Mutations in a minibinder against 6,7-dimethyl-8-ribityllumazine synthase

The surface covered by the binder consists mainly of helices and loops, with both hydrophobic and charged side chains. It belongs to 6,7-dimethyl-8-ribityllumazine synthase, a riboflavin biosynthesis enzyme, from unclassified Candidatus Omnitrophota. All structures and binding effects described here are predicted by computation, not measured.

Target sequence: MRITPSISGRRRRNLVTSSTSDRTPSGHLTGRRPVTLDARRKRFGIVVSRFNEFITKRLLASALETLLAHGASPRAVETVWVPGALEVPQVAKWLARRKKFDALIILSCILRGDTIHFDCVSNEIIRGISQAALETGMPIASGIILADRLEQAIDRTGLKMGNKGAQAALAAIEMASLNKLLGRAR

Starting binder, 63 residues: MDDYNYEGQTIIEVRKGNKLYVRVLSLAYDKDGKRVKLRLDYVLELDEFDNIIDIKLLKKEEL

In silico complex, binder last:
């Protein structure tokens, strides 16, 4: 059974022999792109923390731009601002329980101020988000910056290390589609 | 000063033209391991699409 296609195998010419039959029994997992990055007719909730807002508002702008570029309606995206990272998991769980969203996006930035406090907050936000996603079945994508210095955080808002907001939005679109495919089979 | 006022917090953001001035509170340790509170002032340069294209530390003050 071939679950992982070669890298761009199909683009590189697929080689494969053709056709057919006992090829790969895994449904959509046989394709190179098992789900499309299509945000049309999907609803998204975004939880954004105000702590370090000049960073998180740019993550939000990039996430929104990415959703719209992939077909999301502006009216299908709800944004909730929270004071800080510790409030994120609770609000994410509240939104997930409303059963109106196809995926959630978390946008937060935590700069190191105290080694123990930073580690505790970072671990709790990650654990709480994961728990909320597993308990509710809601896909939750994260655009969370954890950085020691401001320069490192800026690098992740579109300067040197990509854009965490855009990346989170792409992940949310893909996971929303994947959940409909796999969750619908149940 | 409540639970919103811990180090690593951006406390000022002012835009003037294509520049964004930001002040951050941070915690550092000197060579003896003593905690030192810092106030860091940065200037960020923006392009015409509001993207941040550069960052420079302007001032570093011990509090």
């Amino acid at each position: 059974m071939r679950i992982t296609p070669s890298i761009s195998g199909r683009r590189r010419r697929n080689l494969v022999t053709s056709s057919t039959s006992d090829r790969t029994p895994s449904g959509h997992l046989t394709g190179r792109r098992p789900v499309t990055l299509d945000a049309r007719r999907k609803r998204f909730g975004i939880v954004v923390s105000r702590f370090n807002e000049f960073i998180t508002k740019r993550l939000l702008a990039s996430a929104l731009e990415t959703l719209l570029a992939h077909g999301a309606s502006p009216r299908a995206v709800e944004t909730v601002w929270v004071p800080g990272a510790l409030e994120v998991p609770q609000v994410a769980k509240w939104l997930a329980r409303r059963k109106k969203f196809d995926a959630l996006i978390i946008l937060s930035c935590i700069l190191r101020g105290d080694t123990i406090h930073f580690d505790c907050v970072s671990n709790e936000i990650i654990r709480g988000i994961s728990q909320a996603a597993l308990e509710t079945g809601m896909p939750i994508a994260s655009g969370i910056i954890l950085a020691d210095r401001l320069e490192q955080a800026i690098d992740r808002t579109g300067l040197k290390m990509g854009n965490k907001g855009a990346q989170a939005a792409l992940a949310a679109i893909e996971m929303a589609s994947l959940n409909k495919l796999l969750g619908r089979a149940r | 000063m409540d639970d919103y006022n811990y180090e690593g917090q951006t406390i000022i953001e002012v835009r003037k033209g294509n520049k964004l001035y930001v002040r951050v509170l941070s915690l550092a340790y000197d060579k003896d391991g003593k905690r030192v509170k810092l106030r860091l002032d940065y200037v960020l340069e923006l392009d015409e699409f509001d993207n941040i294209i550069d960052i420079k530390l302007l001032k570093k003050e011990e509090l």

The starting binder has no reliable modelled placement on the target. Each design mutates the parent sequence, meaning the best binder so far, and is compared with it.

Design 1. The combination of p.Leu46Ile and p.Asp50Ala ranks lower. It branches a strand 3 side chain closer to the backbone and removes a loop's negative charge. Neither binder docks convincingly, so contacts cannot explain the difference.

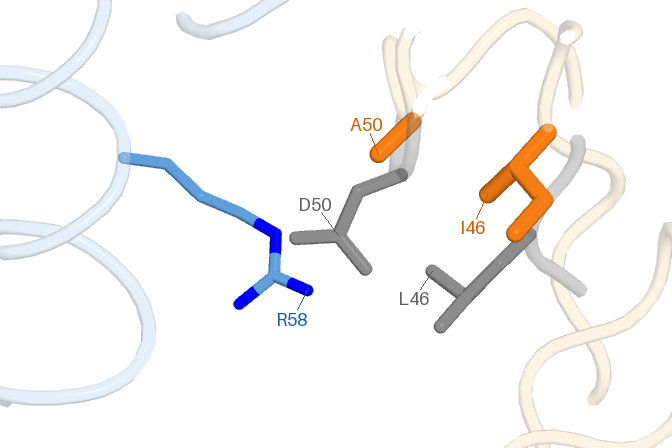
Mutations p.Leu46Ile and p.Asp50Ala with target Arg58, showing old side chains in gray, new ones in orange and target residues in blue. Here and below, any dashes link polar atoms that lie close in one sampled model; the discussion ignores those that don't recur across predictions.

Design 2. With p.Val24Leu and p.Leu46Arg, the binder is expected to be weaker. Strand 2 gains a larger hydrophobic group and strand 3 a positive charge. Placement remains uncertain, leaving no contacts to interpret, and the parent sequence stays.

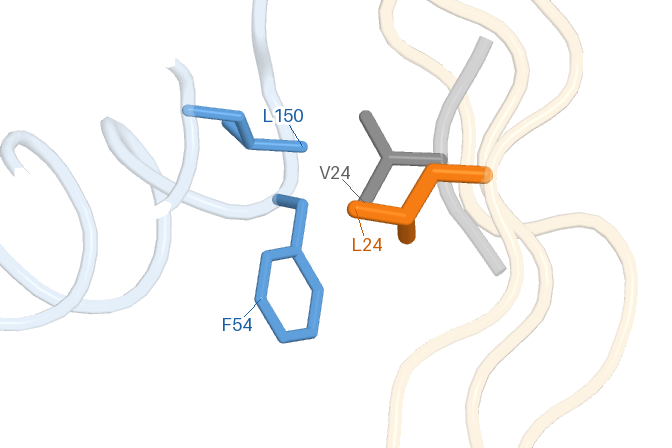
Mutation p.Val24Leu with target Phe54 and Leu150, the old binder laid onto the new pose.

Design 3. The mutation p.Ile55Tyr ranks higher, and a credible complex emerges. In strand 4, Tyr55 rests against target Glu151, Ile154, Asp155 and Leu159 and hydrogen-bonds to Asp155. A broad ring with a polar tip plausibly suits this mix of hydrophobic and acidic residues. This becomes the parent sequence.

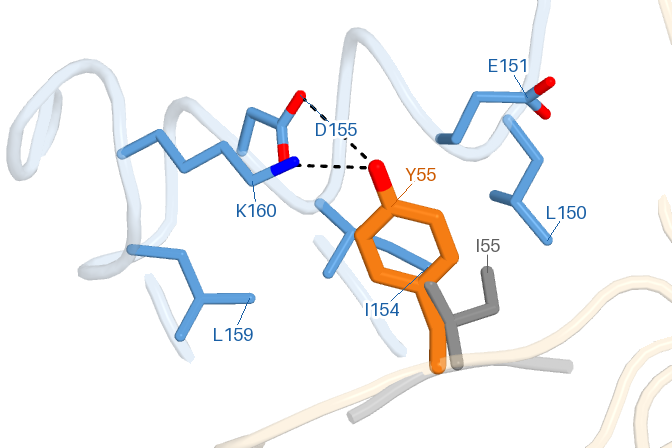
Mutation p.Ile55Tyr with target Leu150, Glu151, Ile154, Asp155, Leu159 and Lys160.

Design 4. Introducing p.Tyr42Met gives a far weaker expected binder. Tyr42, in strand 3, lies against target Leu150 and Glu151 and hydrogen-bonds to the latter. Methionine offers neither ring nor hydroxyl, which may be why the variant has no dependable placement.

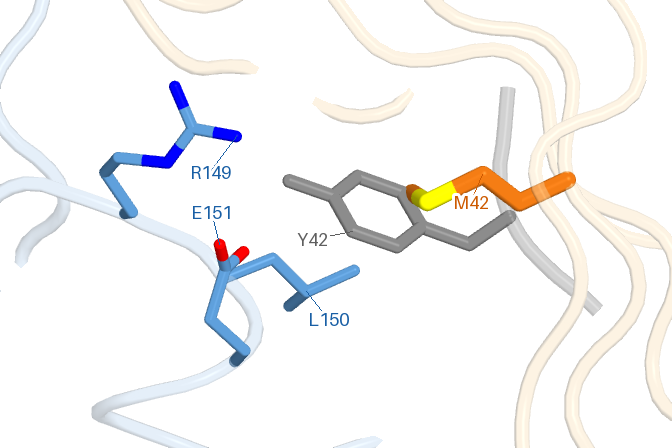
Mutation p.Tyr42Met with target Arg149, Leu150 and Glu151, the variant laid onto the earlier pose.

Design 5. Together, p.Tyr6Gln and p.Leu44Tyr rank far lower, and docking becomes uncertain. Binder Tyr6, in strand 1, has no consistent contact, whereas Leu44, in strand 3, meets target Phe54 and Ile154. Tyrosine may fit that hydrophobic spot poorly, but the two effects are not separated.

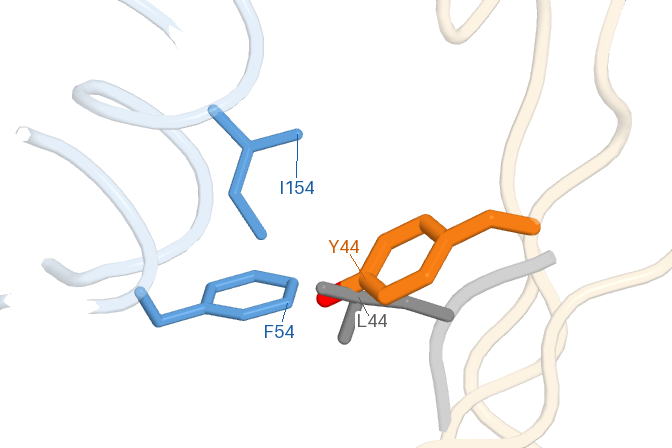
Mutation p.Leu44Tyr with target Phe54 and Ile154.

Design 6. The strand 2 pair p.Leu20Ala and p.Tyr29Val ranks about level and is not kept. The smaller side chains give up marginal contacts, Leu20 with target Phe54 and Arg58, and Tyr29 with target Thr115. The binder shifts: its Tyr6, Gly8 and Ile52 gain contacts while Thr10 and Val22 lose some, perhaps an even exchange.

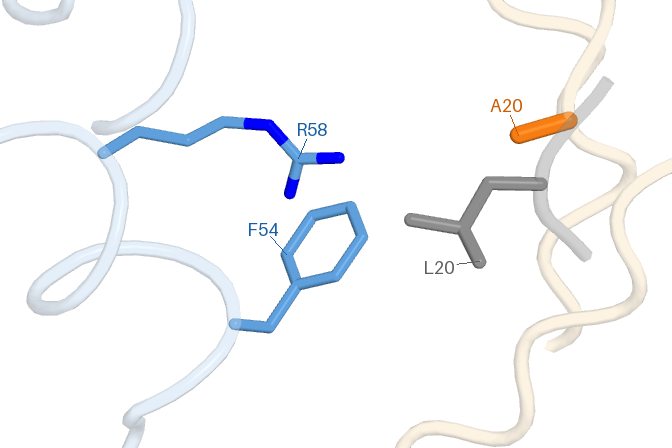
Mutation p.Leu20Ala with target Phe54 and Arg58.

Design 7. A weaker binder is expected from p.Val24Phe with p.Ile52Pro. In the parent sequence, Val24 contacts target Leu150, and the loop residue Ile52 contacts target Arg58 and Ile154. The variant cannot be placed reliably; either the bulky ring or proline's backbone constraint could be responsible.

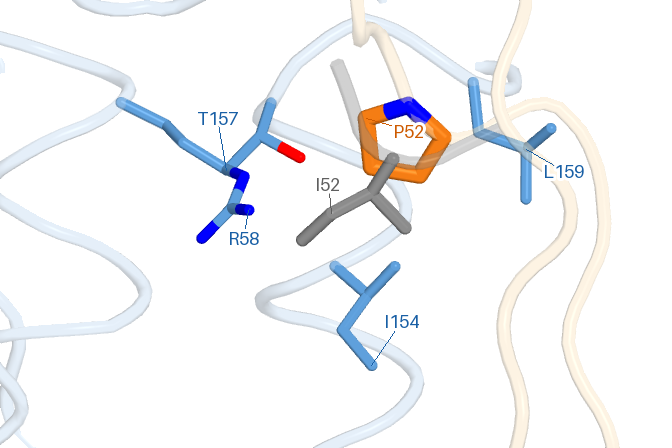
Mutation p.Ile52Pro with target Arg58, Ile154, Thr157 and Leu159.

Design 8. Combining p.Ser26Gln and p.Asp50Leu lowers the rank and leaves no convincing complex. Ser26, in strand 2, only grazes target Arg112, but Asp50 forms a salt bridge and a backbone hydrogen bond with target Arg58. Leucine cannot pair with that charge, a possible cause that this design does not isolate.

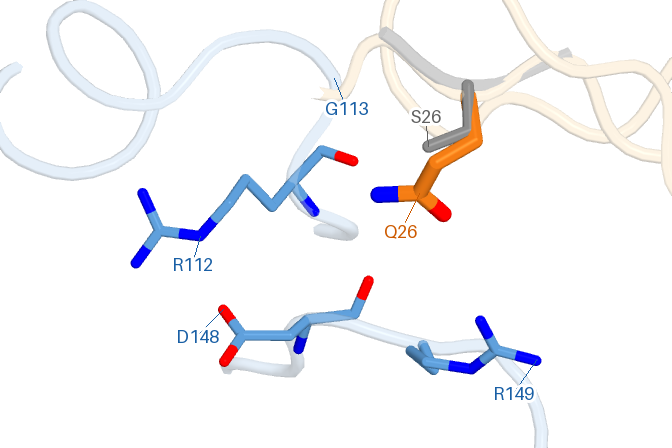
Mutation p.Ser26Gln with target Arg112, Gly113, Asp148 and Arg149, the variant laid onto the earlier pose.

Design 9. The strand 1 mutations p.Gly8Gln and p.Glu13Asp rank higher. Gln8 settles against target Gly113, which glycine only brushed, while the shorter Asp13 eases away from target Phe54. As the binder shifts, its Tyr6 meets target Arg149, Gln9 hydrogen-bonds to the target Asp148 backbone, and Ile11 replaces Thr10 against Phe54. Binder Ile52 loses target Ile154. The gain may reflect a better-seated strand, and both mutations are carried forward.

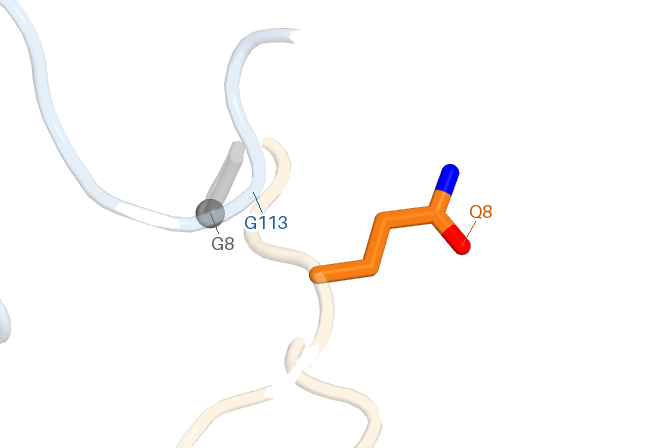
Mutation p.Gly8Gln with target Gly113, the old binder laid onto the new pose.

Design 10. Alone, p.Ile52Gly ranks far lower, with no trustworthy placement. Glycine removes the side chain lying against target Arg58 and probably loosens the loop. Like proline in design 7, it lacks isoleucine's branched hydrophobic bulk.

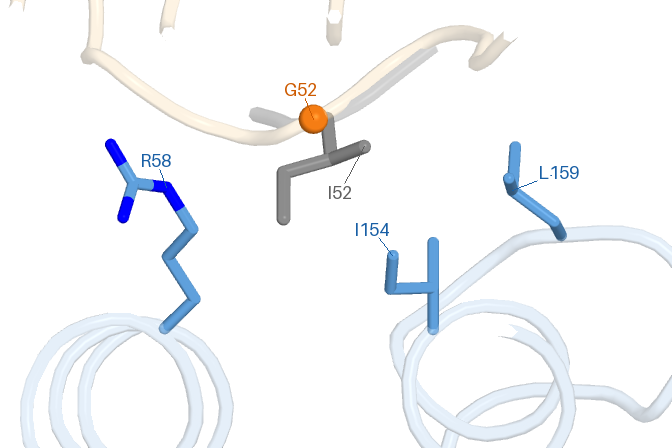
Mutation p.Ile52Gly with target Arg58, Ile154 and Leu159, the variant laid onto the earlier pose.

Design 11. The binder carrying p.Asp50Gly is expected to be much weaker. Its backbone hydrogen bond to target Arg58 survives, but the salt bridge disappears. This suggests that the aspartate side chain matters, although added loop flexibility may contribute.

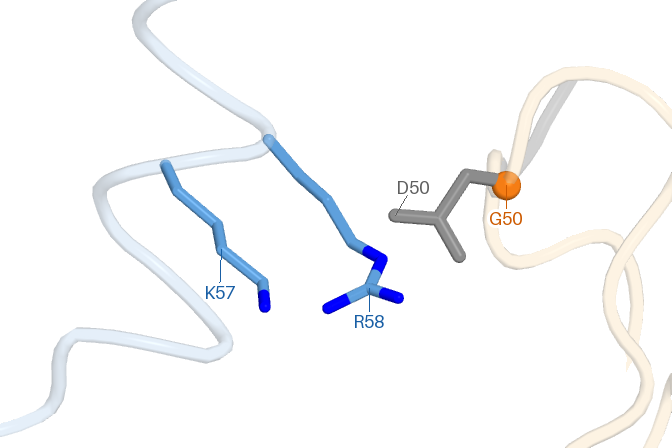
Mutation p.Asp50Gly with target Lys57 and Arg58.

Design 12. Pairing p.Arg15Glu with p.Asn51Gln yields a stronger expected binder. In strand 1, Arg15 holds a positive charge near target Arg58; Glu15 instead forms salt bridges with target Lys57 and Arg58. In the loop, Asn51 has no lasting contact, while the longer Gln51 hydrogen-bonds to target Ser62 and the Arg58 backbone. Either or both could explain the gain, and both enter the parent sequence.

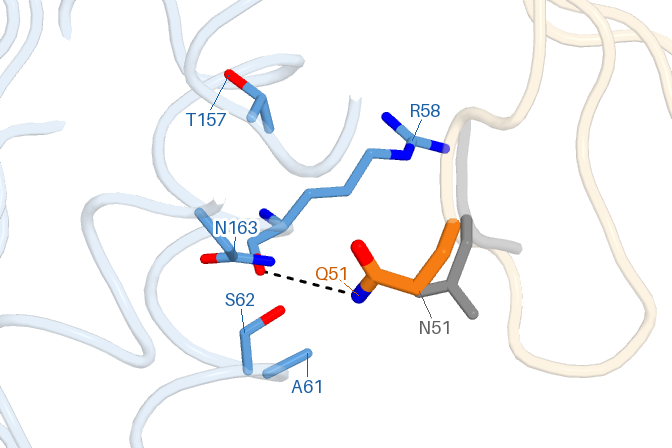
Mutation p.Asn51Gln with target Arg58, Ala61, Ser62, Thr157 and Asn163.

Design 13. With p.Leu44Trp, the rank falls sharply. Leucine here contacts target Ile154, and tryptophan also reaches target Phe54 and Leu150. Binder Gln8 and Ile52 gain packing, but binder Asp13, Leu20 and Val22 all lose theirs against Phe54. The large ring appears to disrupt its neighbors' fit.

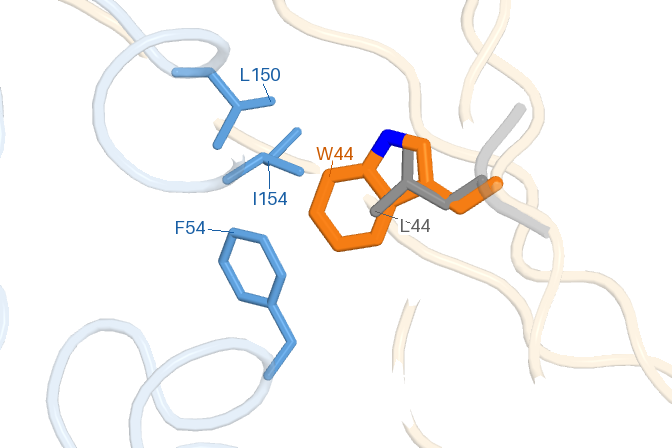
Mutation p.Leu44Trp with target Phe54, Leu150 and Ile154.

Design 14. The mutations p.Glu7Phe and p.Gln8Ile leave the rank essentially unchanged and are not adopted. Both positions only skim target Gly113 before and after, and position 7 loses a faint contact with target Arg112. The new hydrophobic groups apparently find little to cover.

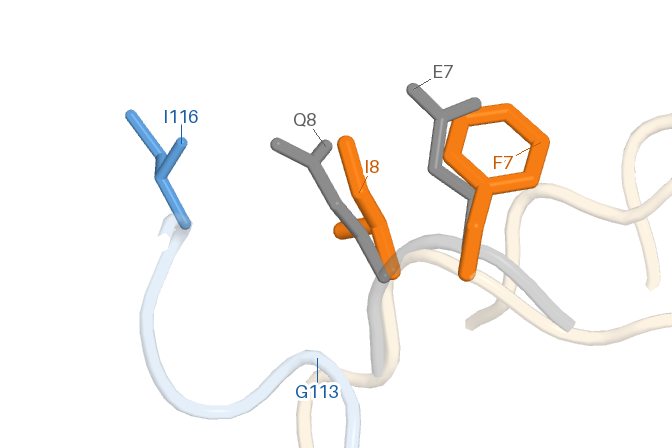
Mutations p.Glu7Phe and p.Gln8Ile with target Gly113 and Ile116.

Design 15. A much weaker binder is expected from p.Leu44Gln and p.Leu46Lys, and no reliable complex forms. Glutamine puts a polar group where binder Leu44 meets target Ile154. Lysine adds positive charge where Leu46 lightly touches target Arg58. Either mismatch could contribute.

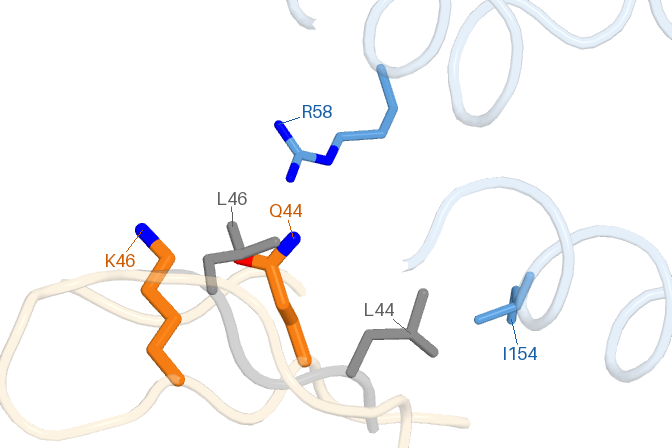
Mutations p.Leu44Gln and p.Leu46Lys with target Arg58 and Ile154.

Design 16. The double mutation p.Asp50Glu and p.Asp54Leu ranks far lower, with uncertain docking. Glutamate keeps the charge that pairs with target Arg58 but extends it farther, possibly spoiling the geometry. Binder Asp54, in strand 4, has only a slight contact with target Leu159, yet its replacement could also be responsible.

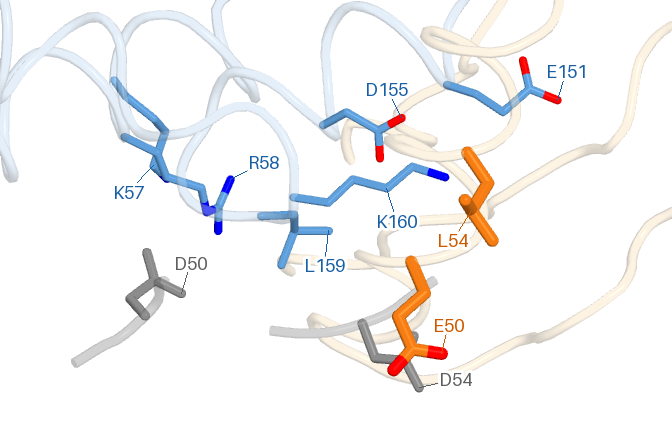
Mutations p.Asp50Glu and p.Asp54Leu with target Lys57, Arg58, Glu151, Asp155, Leu159 and Lys160, the variant laid onto the earlier pose.

Design 17. With p.Asp3Glu and p.Thr10Val, the binder is expected to be far stronger. Loop position 3 has no stable contact either way. In strand 1, Val10 exchanges threonine's hydroxyl for a methyl group and takes over from Ile11 against target Phe54. Binder Glu7 gains packing on target Arg112, and Gln8 forms backbone-to-backbone hydrogen bonds with target Gly113 and Asp148, while Gln9 loses its bonds to the target backbone. Valine is the likelier contributor, but it is not tested alone. Both mutations are kept.

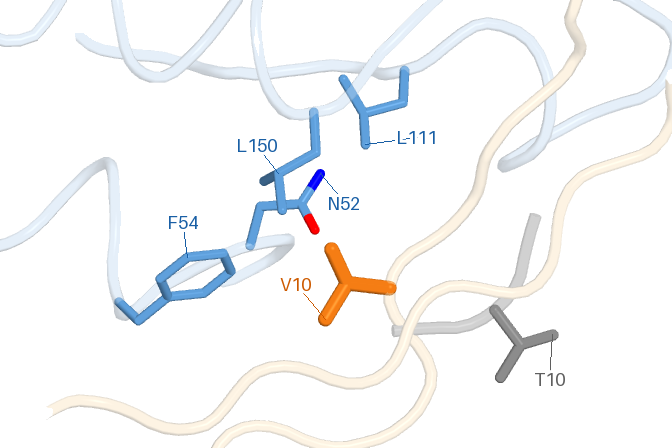
Mutation p.Thr10Val with target Asn52, Phe54, Leu111 and Leu150.

Design 17 is the best overall, ranking far above the start with a confidently predicted interface. It carries p.Asp3Glu, p.Gly8Gln, p.Thr10Val, p.Glu13Asp, p.Arg15Glu, p.Asn51Gln and p.Ile55Tyr.

Final binder: MDEYNYEQQVIIDVEKGNKLYVRVLSLAYDKDGKRVKLRLDYVLELDEFDQIIDYKLLKKEEL

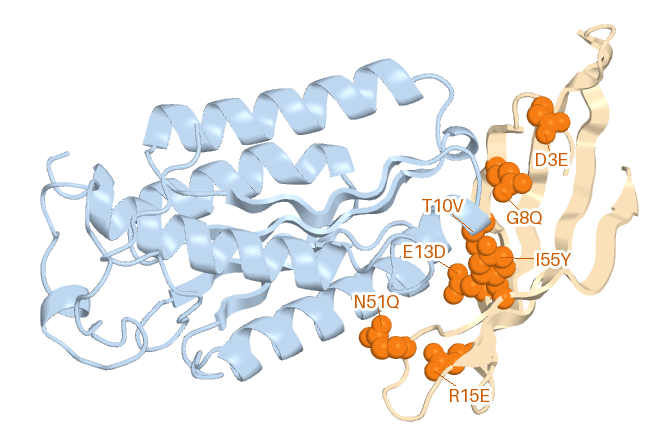
The final complex, with the target pale blue, the binder pale orange and side chains that differ from the start as orange spheres.

Against this target, the predictions favor moderately sized aliphatic side chains over target Phe54, Leu150 and Ile154, supplied by binder Val10, Leu20, Val22, Val24, Leu44 and Ile52. Beside that patch, they favor tyrosines at binder positions 42 and 55, which combine packing with hydrogen bonds to target Glu151 and Asp155, respectively.

Target Lys57 and Arg58 are best met by acidic groups, here binder Glu15 and Asp50, with Gln51 reaching target Ser62. Binder position 8 contributes backbone hydrogen bonds to target Gly113 and Asp148, and hydrophobic side chains at 7 and 8 show no predicted benefit.

The predictions argue against glycine at binder position 50 or 52, methionine at 42 and tryptophan at 44. On less direct evidence from paired mutations, they also disfavor other replacements of Asp50, polar groups at 44, larger side chains at 24 and positive charge near target Arg58.